# Side-chain swaps in a minibinder against a phage head-tail adapter protein

The binder covered a mixed surface on its target, a phage head-tail adapter protein. Helices there presented aromatic and aliphatic side chains among lysines and arginines, and a neighboring loop offered exposed backbone, a tyrosine and a histidine.

Target sequence: MNKEWSEKNKEIQKLLSKEATFGEAIKKLIEFREELFQQITWIVEGYPEDAFYQLPFAGAEGYHSKTLAYSVWHIFRIEDIVAHEMIAEDEQILFREKFLEKTASPIITTGNELEGDDIAEFSKKLNVQELYLYAKAVKESSDKILLQLQYKDLKRKFGEDTRQKLIESKCVSIDENAFWLIDYWCGKDVKGLIQMPFSRHWIMHIEAMLRIKNRL

Starting binder, 70 residues: MEFNDELVARIRGMSKDELRELFKRIMREQANGNDSVEEDNADADFDFDPNDSDDEDDIIDLFEFMLRGY

Predicted complex (target, then binder):
């Protein structure tokens, strides 16, 4: 993991833990998310569309064996679900802004159910420019949600109604590689959701994207 | 849920050095012989204190991320 990014993330988490520094933490988180998103912007601008479905590390495990397109889809699908189904309790950007149609995605899920060559095949179907615009729209929507939070909101927990809402959305696959996400998210409070899907999840997948880019 | 309970039990009681070595082992195993997959300096990836309750949750998230392919 990039040392500078890890240190920024840790600083933000410490600032989030205190009411006196909460406002500063949110502003730093949004600034950090902008820095991280700029990496995605440079990759989209710097590489042809067919680069986005290449799978250069097919033999590796975990988050290492992905494509550029999958990584963008996966980061922002998870954030869209968490920010909108759980925190804001409103419609996901994927549907509200018609990005399911615009990206031409064959799935509405997080993609955790996809393995191996299915990741590359999924990636080939995506409209990369619309995927970038989707990611940008989700980032901007989440930043607005973050700016409206108060310190007391960080302790908000999620119950069975939220769990059932996530199941009924069908945005998390019933596949065992994906379904665990529902209980994982519902086991956190708002602070925990901000610390993982909104920052560390980005860091890890963007670092994987940079490794993929360097092998192209 | 069950995976998270097992991970928490493994992490509790581990020193910072033990957690660093566990992190390195997981990264090496996931590279699965791909030398160019993750050879970064481990100290950049692991500056958390397992005795700080805020860091404990972040450490658990990091290990769950790596082990589940989040």
């Amino acid at each position: 993991m990039n040392k500078e990014w890890s240190e920024k993330n840790k600083e933000i988490q410490k600032l989030l833990s205190k009411e006196a520094t909460f406002g500063e933490a949110i502003k730093k988180l949004i600034e950090f998310r902008e820095e991280l998103f700029q990496q995605i912007t440079w990759i989209v601008e710097g590489y042809p569309e067919d680069a986005f479905y290449q799978l250069p590390f097919a033999g590796a495990e975990g988050y290492h064996s992905k494509t550029l397109a999958y990584s963008v889809w996966h980061i922002f699908r998870i954030e869209d679900i968490v920010a909108h189904e759980m925190i804001a309790e409103d419609e996901q950007i994927l549907f509200r802004e018609k990005f399911l149609e615009k990206t031409a995605s064959p799935i509405i899920t997080t993609g955790n159910e996809l393995e191996g060559d299915d990741i590359a095949e999924f990636s080939k179907k995506l409209n990369v420019q619309e995927l970038y615009l989707y990611a940008k729209a989700v980032k901007e929507s989440s930043d607005k949600i973050l700016l409206q939070l108060q310190y007391k909101d960080l302790k908000r927990k999620f119950g069975e109604d939220t769990r059932q809402k996530l199941i009924e959305s069908k945005c998390v696959s019933i596949d065992e590689n994906a379904f665990w996400l529902i209980d994982y998210w519902c086991g956190k409070d708002v602070k925990g959701l901000i610390q993982m899907p909104f920052s560390r999840h980005w860091i890890m997948h963007i670092e994987a994207m940079l490794r993929i880019k360097n092998r192209l | 849920m069950e995976f998270n309970d097992e991970l928490v039990a493994r992490i509790r009681g581990m020193s910072k050095d033990e957690l660093r070595e566990l992190f390195k082992r997981i990264m090496r195993e996931q590279a699965n012989g791909n030398d160019s997959v993750e050879e970064d300096n481990a100290d950049a990836d692991f500056d958390f204190d397992p005795n700080d309750s805020d860091d404990e949750d972040d450490i658990i998230d990091l290990f769950e991320f790596m082990l589940r392919g989040y």

All structures and binding effects described here came from computation, not from measurement. Each step applied one or more swaps to the running best, initially the starting binder.

## Step 1: Met27Val + Leu62Met

When Met27Val + Leu62Met was introduced, binding was predicted to weaken. Leu62, in binder helix 4, had rested against target Arg200 and Met204, while Met27 in helix 2 had grazed target Tyr63 and His64. The variant could not be placed reliably, and neither swap could be blamed separately.

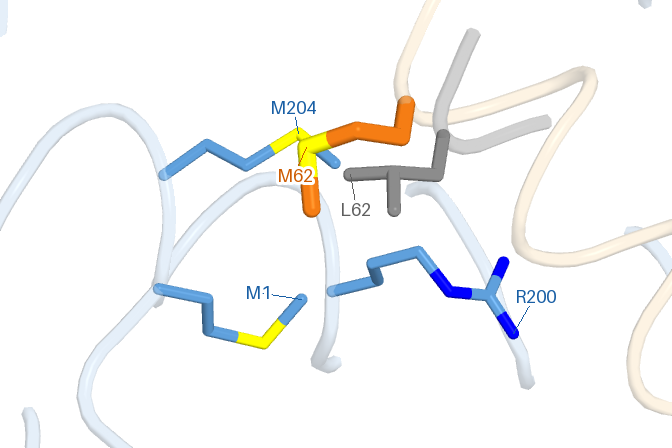
Leu62Met near target Met1, Arg200 and Met204, with the old side chain gray, the new one orange and target residues blue. Only one of the repeated predictions is pictured each time, with dashes for its possible hydrogen bonds; the text follows the consensus of the predictions, so the two can differ.

## Step 2: Arg68Leu

Incorporating Arg68Leu reduced predicted affinity. Arg68 in helix 4 had lain against target Trp180, and leucine gave no dependable complex. Arginine's long chain and flat, charged tip may suit an indole ring in a way that hydrophobicity alone cannot match.

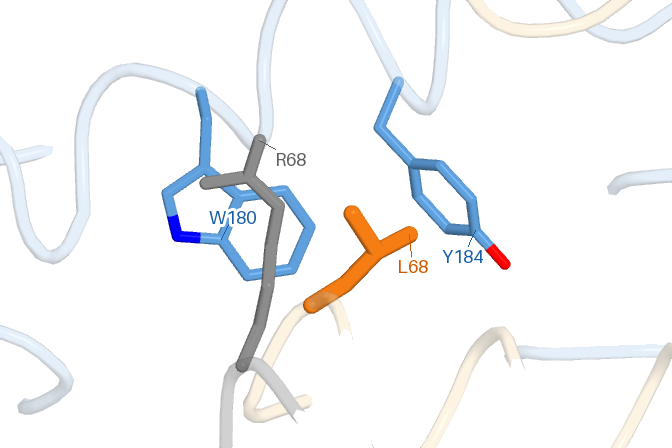
Arg68Leu beside target Trp180 and Tyr184.

## Step 3: Tyr70Phe

With Tyr70Phe, the binder was predicted to rank below the running best. The terminal Tyr70 had nestled among target Ile78, Trp180, Leu181, Tyr184, Met196 and His201 and hydrogen-bonded to Trp185. Phenylalanine kept the ring, yet the binding mode became uncertain, suggesting that the hydroxyl mattered.

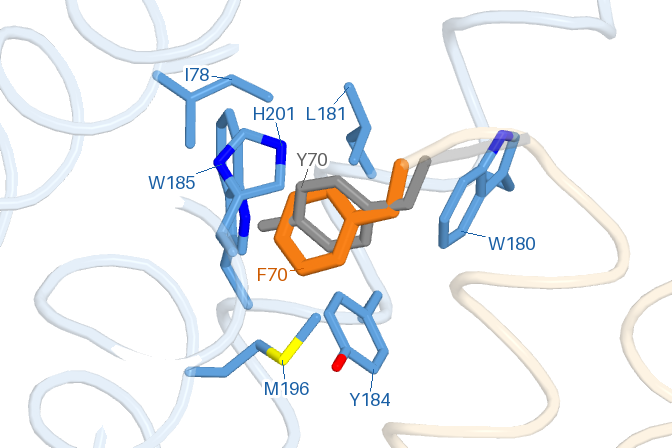
Tyr70Phe among target Ile78, Trp180, Tyr184, Trp185 and His201.

## Step 4: Val37Tyr + Leu62Tyr + Arg68Asn + Tyr70Ser

This variant's modelled engagement with the target faded, and no clear pose emerged. Val37 in helix 3 had touched target Phe57 and His64. It and Leu62 grew bulkier, while Arg68 and Tyr70, each already sensitive alone, shrank. Lost packing around target Trp180 was one plausible cause.

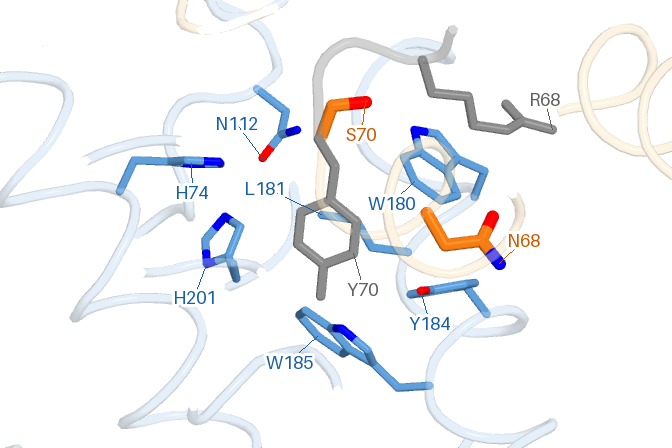
Tyr70Ser + Arg68Asn laid onto the earlier pose, near target His74, Trp180, Trp185 and His201.

## Step 5: Glu38Lys

When Glu38Lys was introduced, predicted binding stayed about the same. Neither side chain at this helix 3 position held a lasting target contact, which probably explained why charge reversal was tolerated. The swap was not kept.

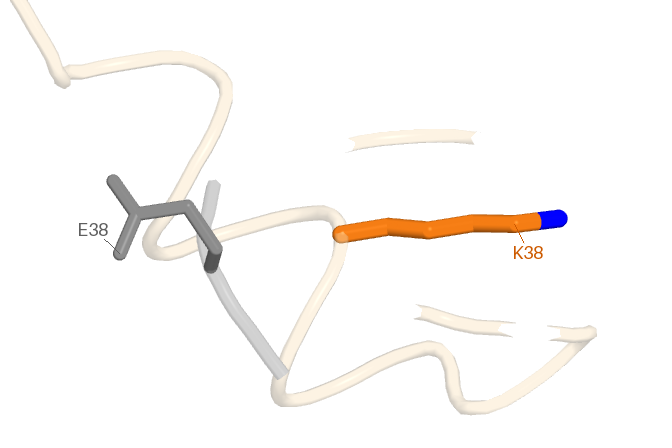
Glu38Lys, with the old binder laid onto the new pose and no target residue near enough to draw.

## Step 6: Asp54Ser

Incorporating Asp54Ser left computed affinity essentially unaltered. Asp54, in a binder loop, had made a hydrogen bond to target Ser17 and a salt bridge to Lys191, whereas serine only brushed target Gln13. Polar contacts compete with water, so these may have been worth little. The starting binder remained the running best.

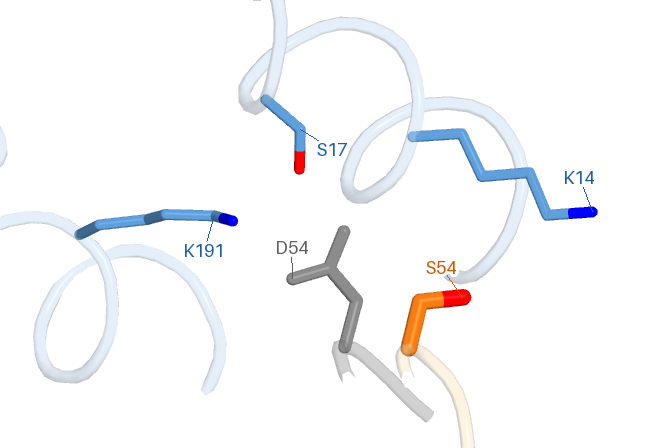
Asp54Ser near target Lys14, Ser17 and Lys191.

## Step 7: Ser36Asn

With Ser36Asn, the binder ranked above the running best in the predictions, and the swap was carried forward. The loop serine's hydrogen bond to target Arg215 gave way to a glancing contact, while the backbone of binder Asp35 bonded to that arginine instead. The loop may have settled more favorably, but this exchange did not clearly explain the gain.

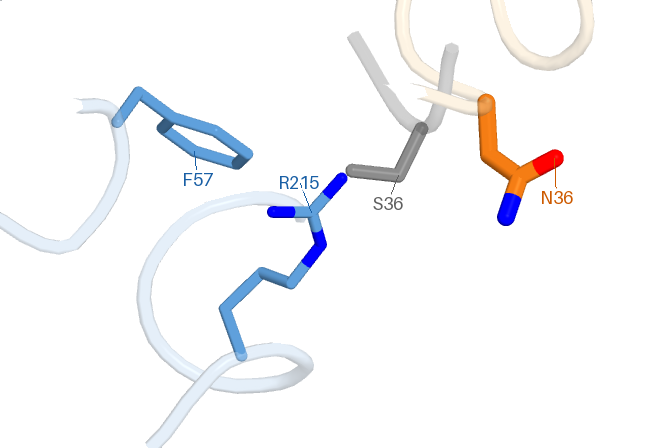
Ser36Asn beside target Phe57 and Arg215.

## Step 8: Asp45Glu + Arg68Phe

The Asp45Glu + Arg68Phe variant's predicted engagement faded sharply, leaving its placement unresolved. Asp45 in helix 3 had only skimmed target Met1 and Ser6. Removing arginine from target Trp180 seemed the likelier cause, even with an aromatic replacement, although the swaps were not separated.

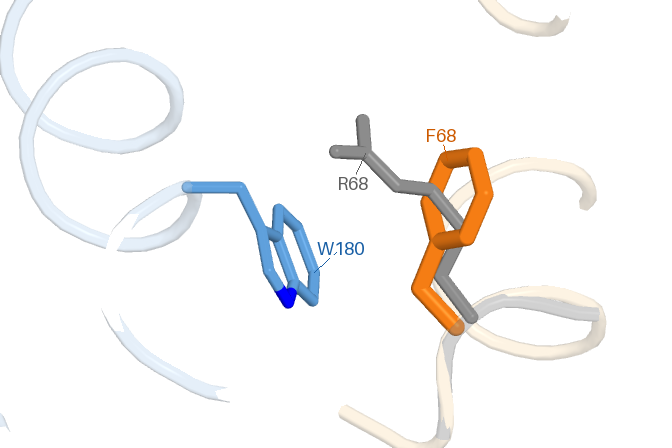
Arg68Phe beside target Trp180.

## Step 9: Gln30Lys + Asn36Glu + Arg68Val + Tyr70Leu

When these four swaps were introduced, binding was expected to weaken greatly. Gln30 in helix 2 had paired backbone to backbone with target Glu61, and Asn36 had sat near target Arg215. No trustworthy complex resulted, perhaps because small aliphatic side chains could not stand in for Arg68 and Tyr70.

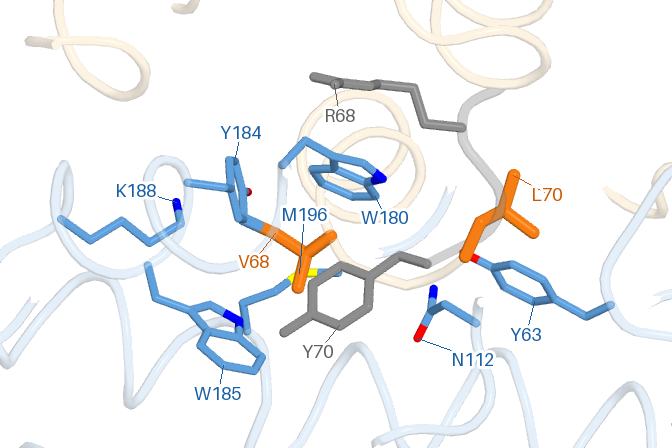
Tyr70Leu + Arg68Val near target Trp180, Tyr184, Trp185 and Met196.

## Step 10: Ala44Ile + Asp45Asn + Asp61Glu + Arg68Ile

Incorporating this set reduced predicted affinity steeply and left the pose in doubt. Binder Ala44 and Asp45 had lain by target Met1. Asp61 in helix 4 had hydrogen-bonded to target Tyr184 and formed a salt bridge with Lys188. Glutamate's extra length might have spoiled that geometry, but Arg68 was lost too.

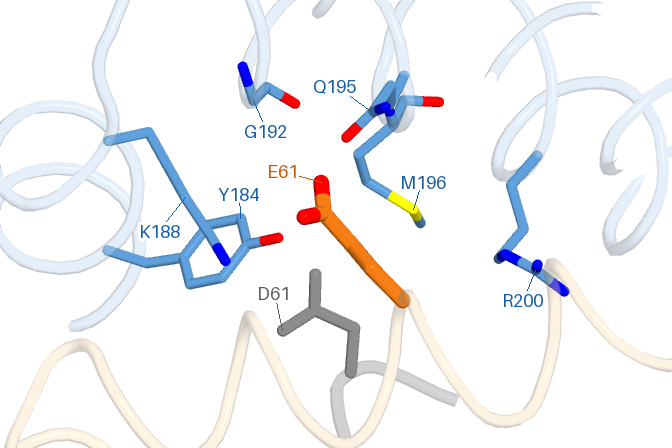
Asp61Glu laid onto the earlier pose, near target Tyr184, Lys188 and Met196.

## Step 11: Asp43Arg

With Asp43Arg, the binder was computed to rank far below the running best. Asp43 in helix 3 had no stable target partner and the variant had no reliable pose, so the contacts offered no explanation. Repulsion from nearby target Arg211 was one possibility in this version of the binder.

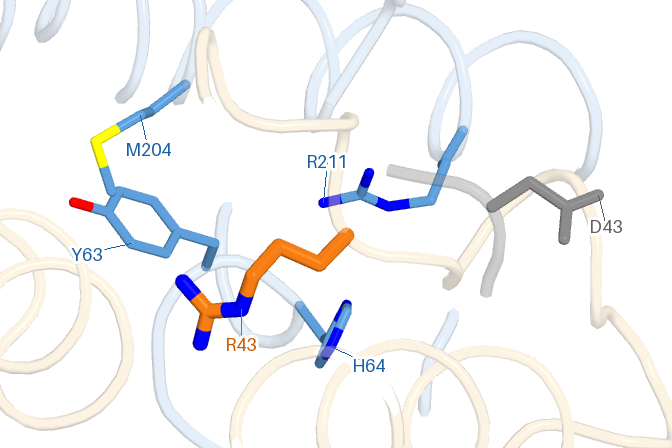
Asp43Arg laid onto the earlier pose, near target Tyr63, His64, Met204 and Arg211.

## Step 12: Asn34Asp + Asp55Leu

The Asn34Asp + Asp55Leu variant's modelled engagement fell markedly, with no settled binding mode. Both positions lay in binder loops. Asn34 had contacted target Phe57 and hydrogen-bonded to the backbone of Ala58, while Asp55 had scarcely reached target Lys10. Aspartate lacks asparagine's hydrogen-bond donor, which may have cost the bond to that backbone.

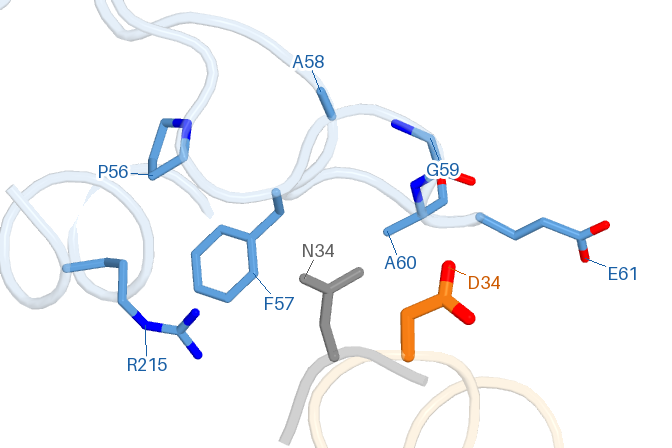
Asn34Asp beside target Phe57, Ala58, Gly59 and Arg215.

## Step 13: Met27Phe + Asn41Tyr

When Met27Phe + Asn41Tyr was introduced, predicted binding improved, and both swaps joined the running best. Phe27 kept methionine's contact with target His64. In helix 3, Tyr41 leaned on target Met1, which asparagine had only grazed, and elsewhere binder Met66 reached target Tyr63. Either ring could have helped by burying more surface.

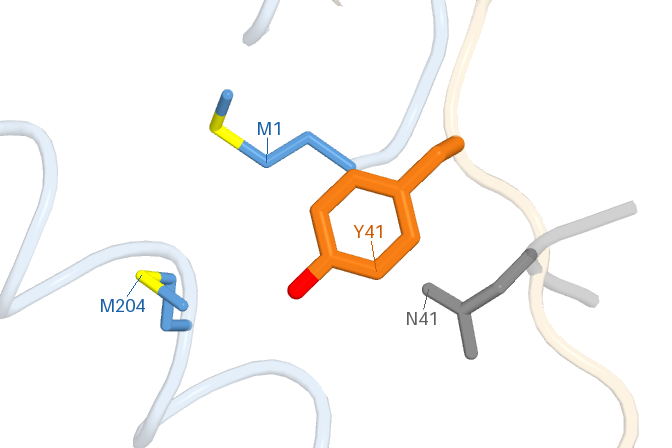
Asn41Tyr near target Met1 and Met204, with the old binder laid onto the new pose.

## Step 14: Asp47Leu

Incorporating Asp47Leu did not appreciably alter expected affinity, and the swap was set aside. This helix 3 position traded a faint contact with target Lys10 for packing against Tyr63. Losses elsewhere, including a salt bridge from binder Asp55 to target Lys10, may have offset that packing.

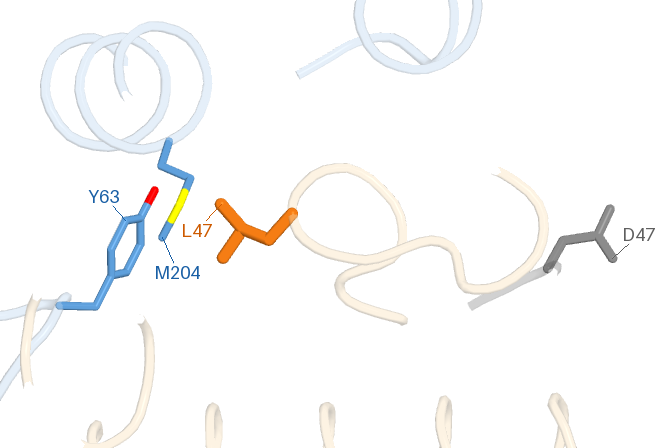
Asp47Leu near target Tyr63 and Met204, with the old binder laid onto the new pose.

## Step 15: Asn32Ser + Tyr41Met + Ala42Tyr + Asp61Val

With these swaps, the binder's predicted rank dropped far below the running best, and its position on the target was uncertain. Binder Tyr41 and Ala42 had been near target Met1, and loop residue Asn32 had hydrogen-bonded to the backbone of target Gly59. Valine could not reproduce Asp61's polar links to target Tyr184 and Lys188, although any of the swaps might have contributed.

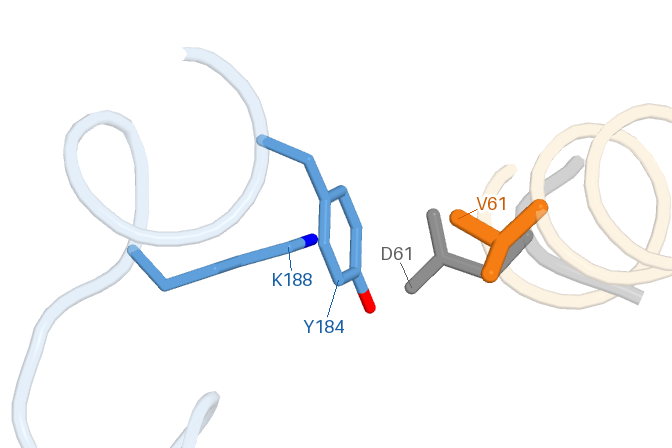
Asp61Val beside target Tyr184 and Lys188.

## Step 16: Phe27Tyr + Asp43Arg + Asp47Leu + Pro50Leu

This variant's predicted engagement intensified greatly, and it became the running best. The pose shifted. In helix 3, Leu50 lay against target Ser6, Asn9, Arg200 and Ile203, whereas proline had made no lasting contact. Leu47 met target Tyr63 and Met204, where aspartate had merely brushed Lys10. Tyr27 kept the packing on target His64, adding a backbone hydrogen bond to it and a contact with Tyr63.

Arg43 now rested on target Met1 and Arg211 despite the like charge, while binder Val37 and Tyr41 lost their packing. Alone, Asp43Arg had been very harmful in an earlier running best, and Asp47Leu had been neutral. The shifted pose may have let the leucines form a shared hydrophobic face and accommodated the arginine, but no single swap could take the credit.

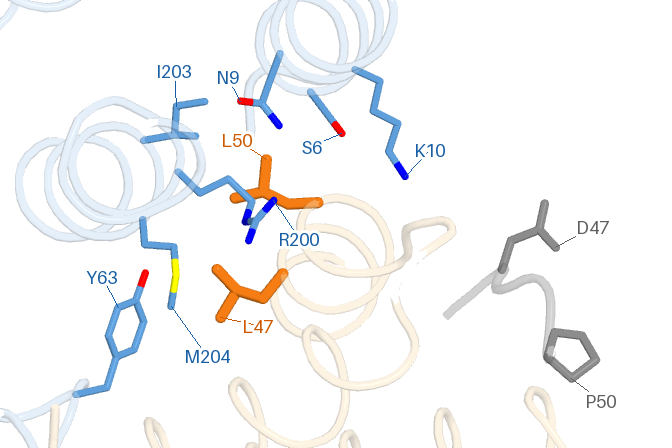
Pro50Leu + Asp47Leu near target Ser6, Asn9, Tyr63, Arg200, Ile203 and Met204, with the old binder laid onto the new pose.

## Step 17: Gln30Ile + Asn32Asp + Asp61Ser + Gly69Ile

When this set was introduced, computed binding weakened severely, and no convincing complex formed. Binder Gln30 and Asn32 had hydrogen-bonded to the target loop's backbone at Glu61, Ala58 and Gly59. Asp61 had paired with target Lys188, and Gly69's backbone had bonded to target Lys66. A missing amide donor, a lost salt bridge or a stiffer binder tail could each have contributed. None of the swaps was kept.

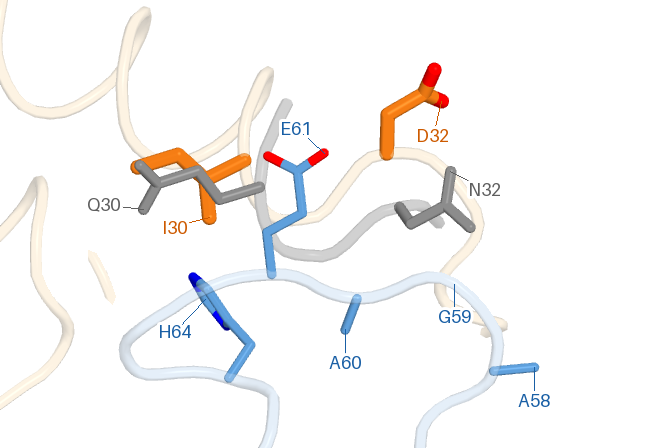
Asn32Asp + Gln30Ile laid onto the earlier pose, near target Ala58, Gly59, Glu61 and His64.

## The overall best design

The step 16 variant was the overall best, predicted to bind far better than the start. It carried Met27Tyr + Ser36Asn + Asn41Tyr + Asp43Arg + Asp47Leu + Pro50Leu.

Final sequence: MEFNDELVARIRGMSKDELRELFKRIYREQANGNDNVEEDYARADFLFDLNDSDDEDDIIDLFEFMLRGY

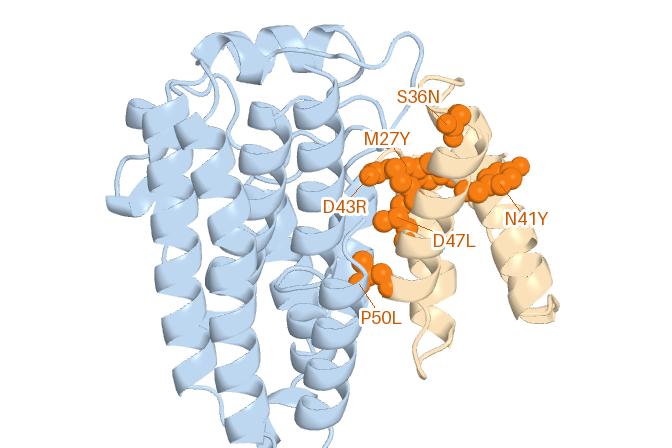
The final complex, with the target pale blue, the binder pale orange and side chains that differ from the start as orange spheres.

## What this target wanted from a binder

The predictions favored arginine at binder position 68 and tyrosine at 70, both set against the aromatic patch around target Trp180. Single swaps supported both preferences, and every variant that replaced either residue fared worse. Asparagine was also preferred to serine at 36, for less obvious reasons.

Evidence for the rest came from combined swaps. It favored aspartate at binder position 61 facing target Lys188, asparagines at 32 and 34 to bond with the target loop's backbone, and an aromatic ring at 27 beside target His64. Leucines at 47 and 50 suited the nonpolar surface of target Tyr63, Ile203 and Met204.

The predictions argued against trading the polar anchors for purely hydrophobic side chains, turning the loop asparagines into acids, or adding Arg43 without its accompanying swaps. Binder positions 38 and 54 each tolerated the one change of charge tried there, and appeared to carry little of the interface.